Substitutions in a nanobody against an MbcA/ParS/Xre antitoxin

The starting design is a 120-residue nanobody (VHH) that the model cannot place with confidence on its target, an MbcA/ParS/Xre antitoxin family protein from Burkholderiales. All structures and binding outcomes here are computed predictions, not measurements.

Target sequence: MLNSRDPKKEQLAALRAEVVRMVAESGNPEGFDPDSWLQQWLSSPNPALGNRQPDSLLDSPDGFQDVLDVLRSMQSGAYR

Starting nanobody: QVQLQESGGGLVQPGGSLRLSCAASGSIADIKEMGWYRQTPGNQRELVATINAFGIPKYADSLKGRFTISRENAENTVYLQMNSLKPEDTAIYYCKYIIGGDDGRAYDYWGQGTQVTVSS

The predicted pose of the binder on its target:
Amino acid sequence: MLNSRDPKKEQLAALRAEVVRMVAESGNPEGFDPDSWLQQWLSSPNPALGNRQPDSLLDSPDGFQDVLDVLRSMQSGAYR
Amino acid sequence: QVQLQESGGGLVQPGGSLRLSCAASGSIADIKEMGWYRQTPGNQRELVATINAFGIPKYADSLKGRFTISRENAENTVYLQMNSLKPEDTAIYYCKYIIGGDDGRAYDYWGQGTQVTVSS
Repeated sequence: MLNSRDPKKEQLAALRAEVVRMVAESGNPEGFDPDSWLQQWLSSPNPALGNRQPDSLLDSPDGFQDVLDVLRSMQSGAYR
Repeated sequence: QVQLQESGGGLVQPGGSLRLSCAASGSIADIKEMGWYRQTPGNQRELVATINAFGIPKYADSLKGRFTISRENAENTVYLQMNSLKPEDTAIYYCKYIIGGDDGRAYDYWGQGTQVTVSS
């Protein structure tokens, strides 16, 4: 039986929390669904990760950190 | 490097609708923001709408409710749905992408523009 408390589930919760935080800092995001957004983002090839899907990198601490770093870089308002 | 292809402009009657598209191709690693701006002769380019990497839109106050910006991540494409068009909306519409580079800086890329004409 798969354990619902595996480390990947904890990593996914941390990524979700970062999305919620960054979106809240972007203003009032009417209609934003963090769960749907994150699922689509994790399953989509990402050029910043060499066109790998982010969810394929979550099985190691180094891969998780790479994904988290890419996610955090998406908060582009700080660079203007 | 990065190439922007705009489409969807044209001639439309007042009250009509148009949907603008702008697709990016080339070395696209890190899209920070996509947007639409418009310009009439003799005037500065003005903001219409932007959408950030999370899909959060922002609109010029005078256009909210008539125009909708959206993005398609799989195609690196931004759209502008323009409804209830008025002659005052006649302008050249430019898409703009802000893309992160390998040097850690963000760079602006502009399309060539597409004419929208709303004739009375």

Numbering runs sequentially along each chain and follows no antibody scheme. Every substitution is in the nanobody, and each mutant is compared with the template, meaning the best design so far.

In the I56Y mutant, predicted recognition of the target is poorer than in the template. This CDR2 substitution trades a branched aliphatic side chain for a larger aromatic one. Neither version docks reliably, so no particular contact can be blamed.

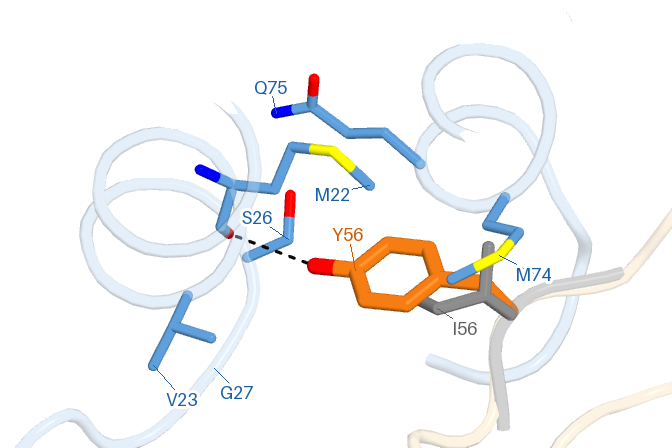
I56Y near target Met22, Val23, Ser26 and Gly27, with the old binder overlaid on the new pose; close-ups show the old side chain in gray, the new in orange and target residues in blue. In every panel, a dashed line is a polar contact in that particular model; some don't hold up in repeat predictions, and the text doesn't count them.

According to the structural model, F54Y decreases binding. It adds a polar hydroxyl to a CDR2 phenyl ring, and the nanobody's placement stays uncertain.

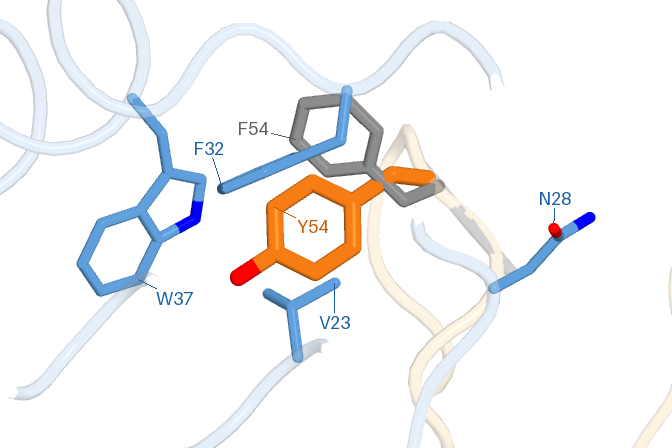
F54Y with target Val23, Asn28, Phe32 and Trp37.

When F54W is introduced, the modeled complex is weaker. Tryptophan keeps the position aromatic and offers more surface, but no dependable pose emerges with the bigger ring.

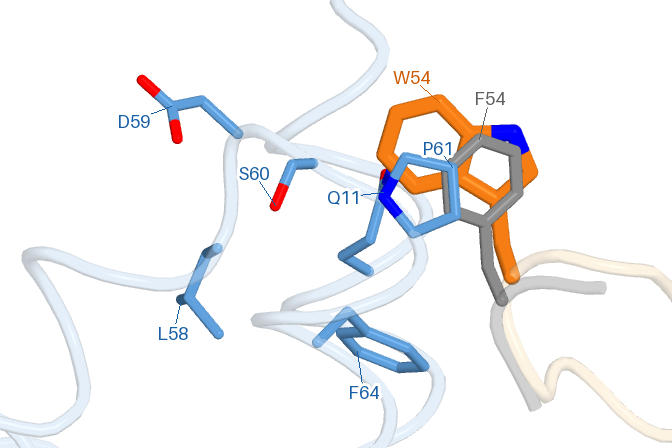
F54W with target Gln11, Leu58, Asp59 and Phe64.

The predicted effect of F54I on binding is detrimental. Isoleucine is hydrophobic too, but shorter and branched close to the backbone. Again there are no trustworthy contacts to interpret.

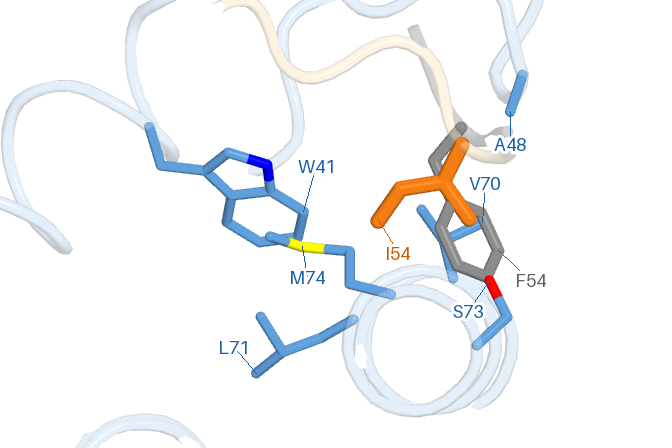
F54I with target Trp41, Val70, Leu71 and Met74.

With F54M, predicted binding weakens, and the pose is still unresolved. A flexible nonpolar chain thus joins larger rings and a branched chain in falling short of phenylalanine, which suggests that shape matters here as well as hydrophobicity.

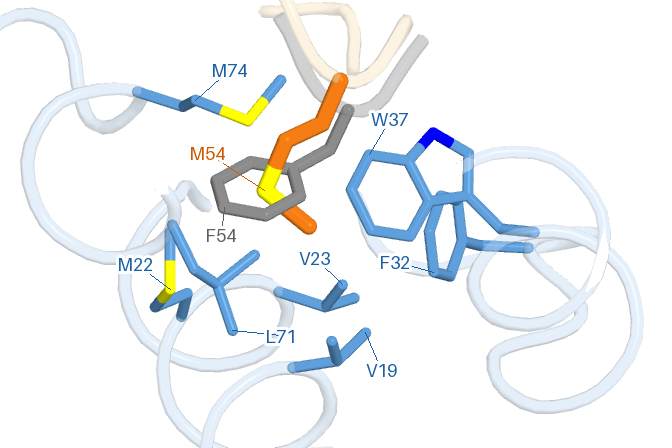
F54M with target Val19, Met22, Val23, Phe32 and Trp37.

Against the template, the K58R mutant roughly ties on predicted affinity. This CDR2 swap preserves the positive charge and leaves the docking as uncertain as before, so Lys58 stays.

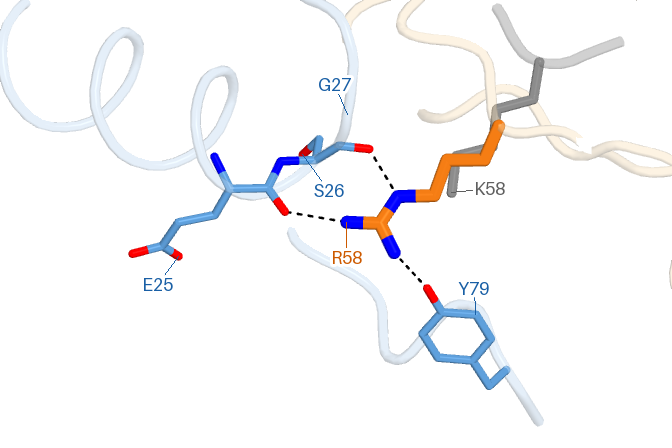
K58R with target Glu25, Ser26, Gly27 and Tyr79.

In the I98R mutant, modeled recognition of the target is about equal to the template's. Going from hydrophobic to charged is a big chemical change in CDR3, but without a settled pose the tie says little about the position's surroundings. It is not kept.

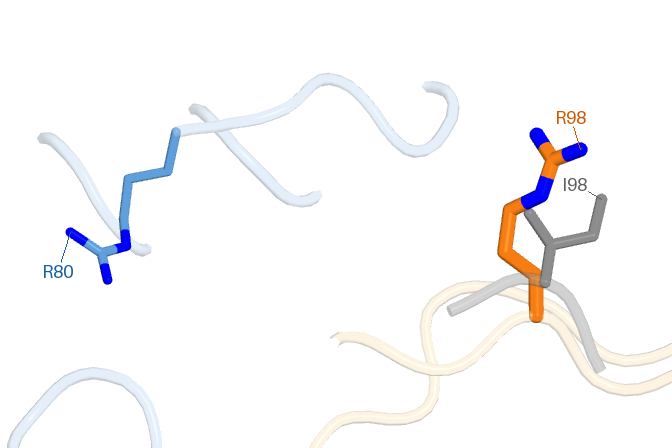
I98R with target Arg80.

According to the model, E33D+F54W decreases binding. It shortens an acidic side chain in CDR1 while enlarging the CDR2 ring, and yields no reliable placement. F54W was already unfavorable alone, so the loss cannot be pinned on Asp33.

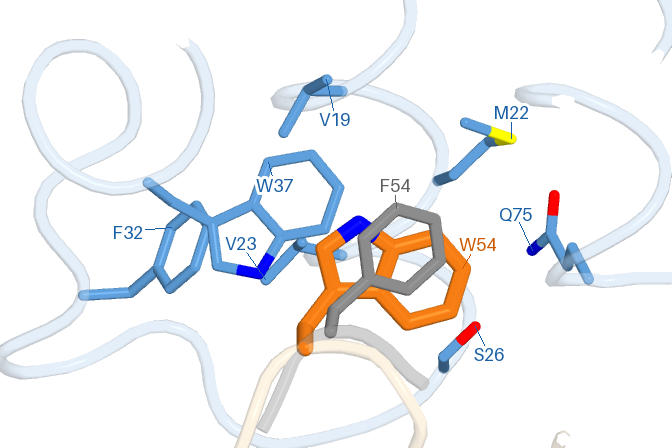
The F54W site of the double mutant, with target Val19, Met22, Val23, Phe32 and Trp37.

When A29P is introduced, the predicted complex is about as tight as before. The nanobody does now settle into a pose, with Pro29 in CDR1 resting against Pro47 and Ala48 of a target loop. Proline's rigid, nonpolar ring suits such neighbors, but with no clear gain the starting design remains the template.

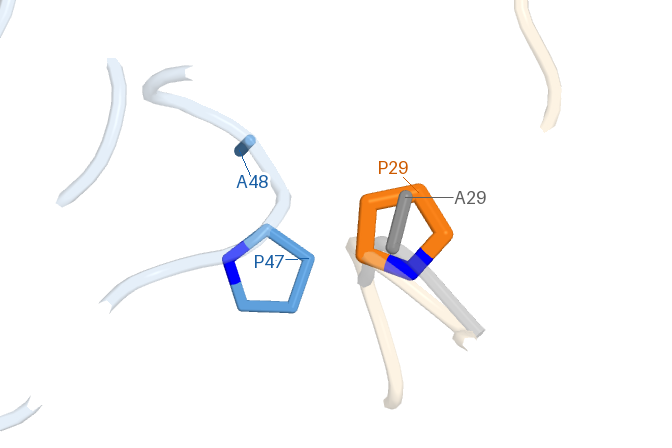
A29P with target Pro47 and Ala48.

The predicted effect of D30E on binding is favorable. Where the template had no dependable pose, this mutant has one, with Glu30 in CDR1 just grazing target Asn46, Ala48 and Val70. The extra methylene lets the same charge reach farther, which may help, though such light contacts do not explain the gain by themselves. D30E becomes the template.

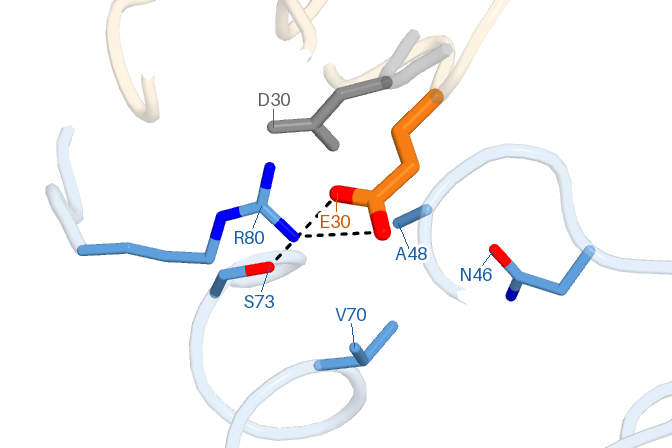
D30E with target Asn46, Ala48, Val70, Ser73 and Arg80.

With I56T, predicted binding weakens sharply. In the new template, Ile56 lies against target Val23, Ser26, Gly27 and Phe32, where a helix runs into a loop. With threonine, the model can no longer place the nanobody. Threonine keeps the branching but is smaller and carries a hydroxyl, so the likely cost is lost hydrophobic coverage of this patch.

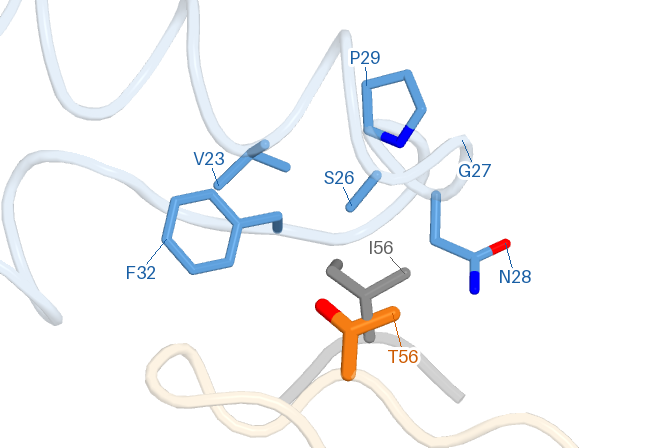
I56T with target Val23, Ser26, Gly27 and Phe32.

Against the template, the K32W mutant wins on predicted affinity by a wide margin. Lys32 in CDR1 was hydrogen-bonded to the backbone of target Ser73. Trp32 gives that up and lays its broad ring against Ser73 and Met74 in a target helix.

The pose shifts as well. The nanobody's Glu30 now forms hydrogen bonds with target Trp41 and Asn46, and the backbone of its Ala53 gains one with target Trp37, while Ala53 loses its packing against Met74. The gain probably comes from both the ring's own packing and this reseating of CDR1 and CDR2. The template is now D30E+K32W.

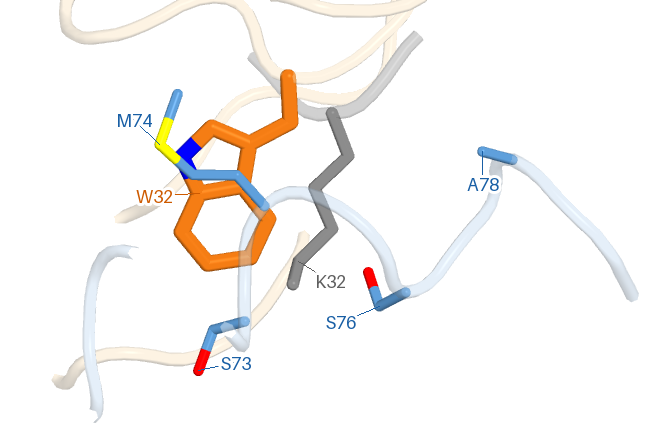
K32W with target Ser73, Met74, Ser76 and Ala78.

In the G100K mutant, predicted recognition is far poorer than in the template. Gly100 in CDR3 has no consistent contact with the target, yet lysine there leaves the pose undefined, so no lost contact at this position explains it. The loop may need glycine's backbone freedom, or there may be no room for a long, charged side chain.

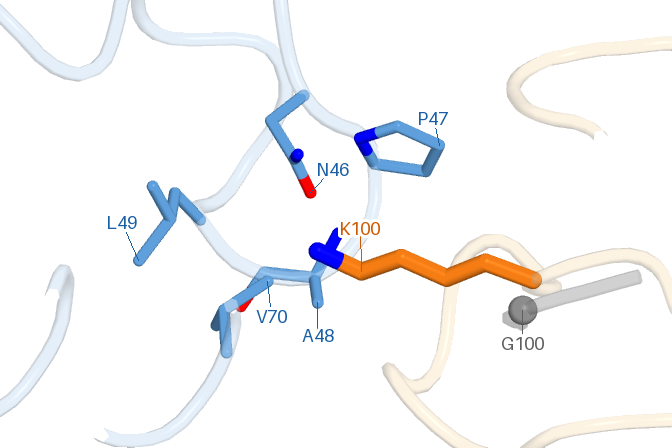
G100K laid onto the template's pose, with target Asn46, Pro47, Ala48, Leu49 and Val70.

According to the model, W32I greatly decreases binding. The template's Trp32 covers both Ser73 and Met74 of the target, whereas Ile32 reaches only Met74. Together with the lysine result, this suggests that the site rewards a large, flat surface, and that hydrophobicity alone is not enough.

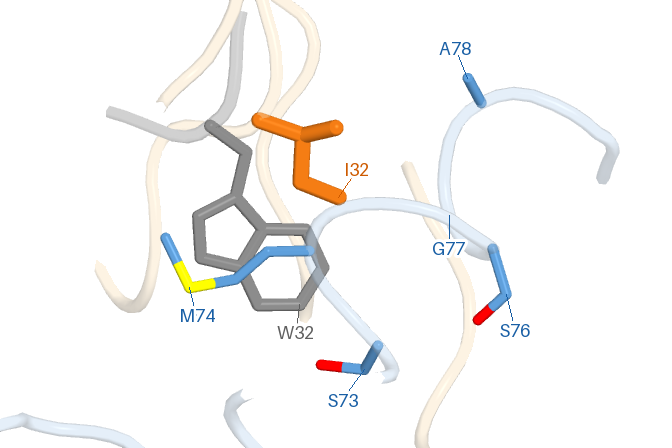
W32I with target Ser73, Met74, Ser76 and Ala78.

When F54Y+I56L is introduced, the modeled complex is much weaker. In the template, Phe54 nestles among target Val19, Met22, Val23, Phe32 and Trp37, while Ile56 sits alongside on Val23, Ser26 and Gly27. The mutant has no reliable pose. A hydroxyl would plausibly be unwelcome in that nonpolar pocket, and F54Y did poorly in the starting design, but leucine's different branching could also contribute.

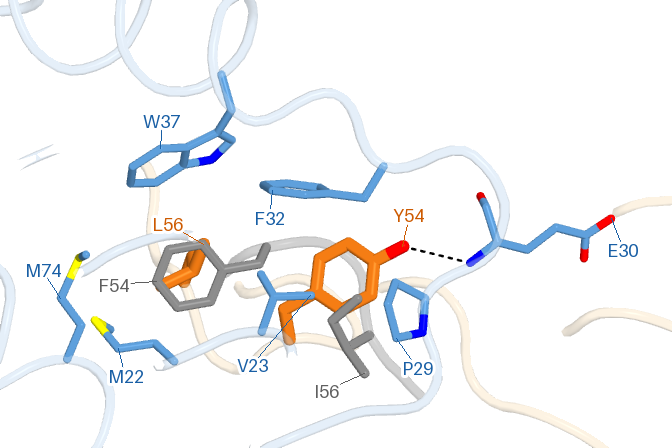
F54Y+I56L with target Met22, Val23, Phe32, Trp37 and Met74.

The predicted effect of A53L+I56L on binding is strongly detrimental. The template's Ala53 hydrogen-bonds through its backbone to target Trp37, and Ile56 covers Val23, Ser26 and Gly27. With two leucines, the docking becomes uncertain. Extra bulk at 53 might prevent the close approach that bond needs. However, I56L appears in both of these losing pairs and is never tested alone, so either substitution could be responsible.

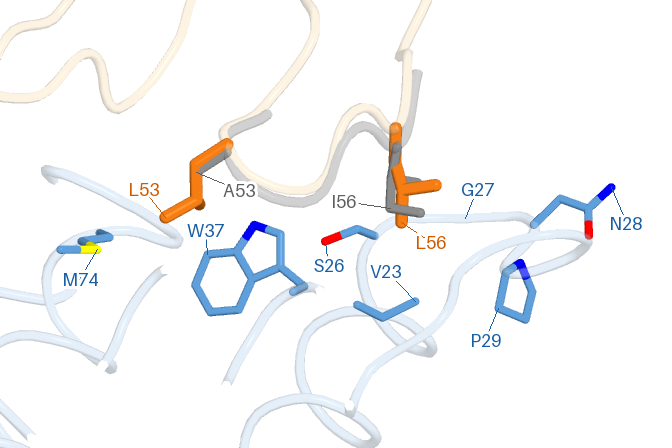
A53L+I56L with target Val23, Ser26, Gly27, Trp37 and Met74.

With A29G+D102E, predicted binding improves. In CDR1, Ala29 was packed against target Pro47, which Gly29 only brushes. In CDR3, Glu102 rests on that same proline, as Asp102 did. The new interaction is elsewhere, a salt bridge between the nanobody's Asp108 and target Arg80. A more flexible CDR1 or a longer side chain at 102 may allow the adjustment, but neither substitution can take sole credit. Both are carried forward.

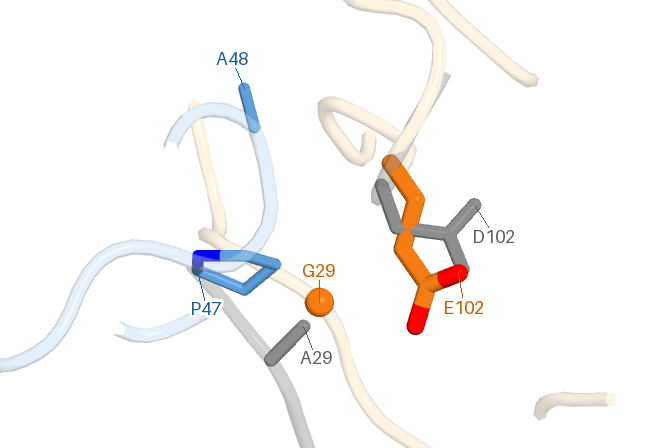
A29G+D102E with target Pro47 and Ala48.

The best design overall is therefore A29G+D30E+K32W+D102E. It is predicted to bind far better than the starting nanobody, although its modeled interface is only moderately confident.

Final nanobody: QVQLQESGGGLVQPGGSLRLSCAASGSIGEIWEMGWYRQTPGNQRELVATINAFGIPKYADSLKGRFTISRENAENTVYLQMNSLKPEDTAIYYCKYIIGGEDGRAYDYWGQGTQVTVSS

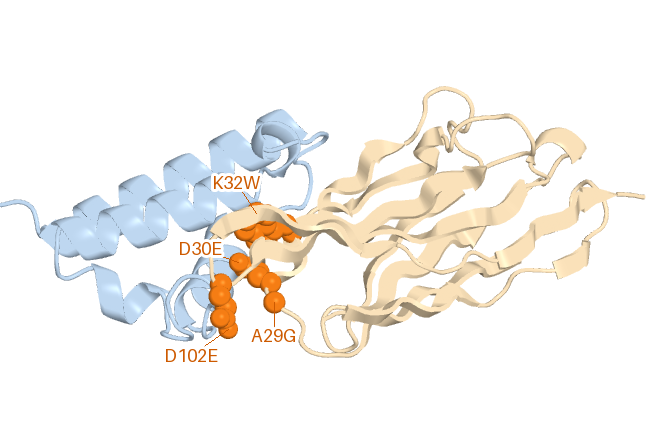
The final complex, with the target in pale blue, the nanobody in pale orange and side chains that differ from the start as orange spheres.

The predictions favor a binder that covers the target's nonpolar helical surface with closely fitting side chains. In CDR2, that means phenylalanine at 54 for the pocket formed by target Val19, Met22, Val23, Phe32 and Trp37, and isoleucine at 56 for Val23, Ser26 and Gly27. In CDR1, it means tryptophan at 32, spanning target Ser73 and Met74.

Polar contacts complete the modeled interface. Glutamate at 30 hydrogen-bonds to target Trp41 and Asn46 and lies against Met74, Asn52 bonds to target Ser26, and the Ala53 backbone bonds to target Trp37. In CDR3, Glu102, favored together with Gly29, rests on target Pro47, and Asp108 pairs with target Arg80. The nanobody's Lys96 also sits near that arginine, a possible repulsion that remains untested.

The predictions argue against a smaller side chain at 32, a polar or bulky aromatic one at 56, and lysine in place of Gly100. They also disfavor every replacement tried for Phe54, though the single substitutions there were made before the design had a settled pose. Leucine at 53 or 56 is suspect, on the evidence of double mutants only.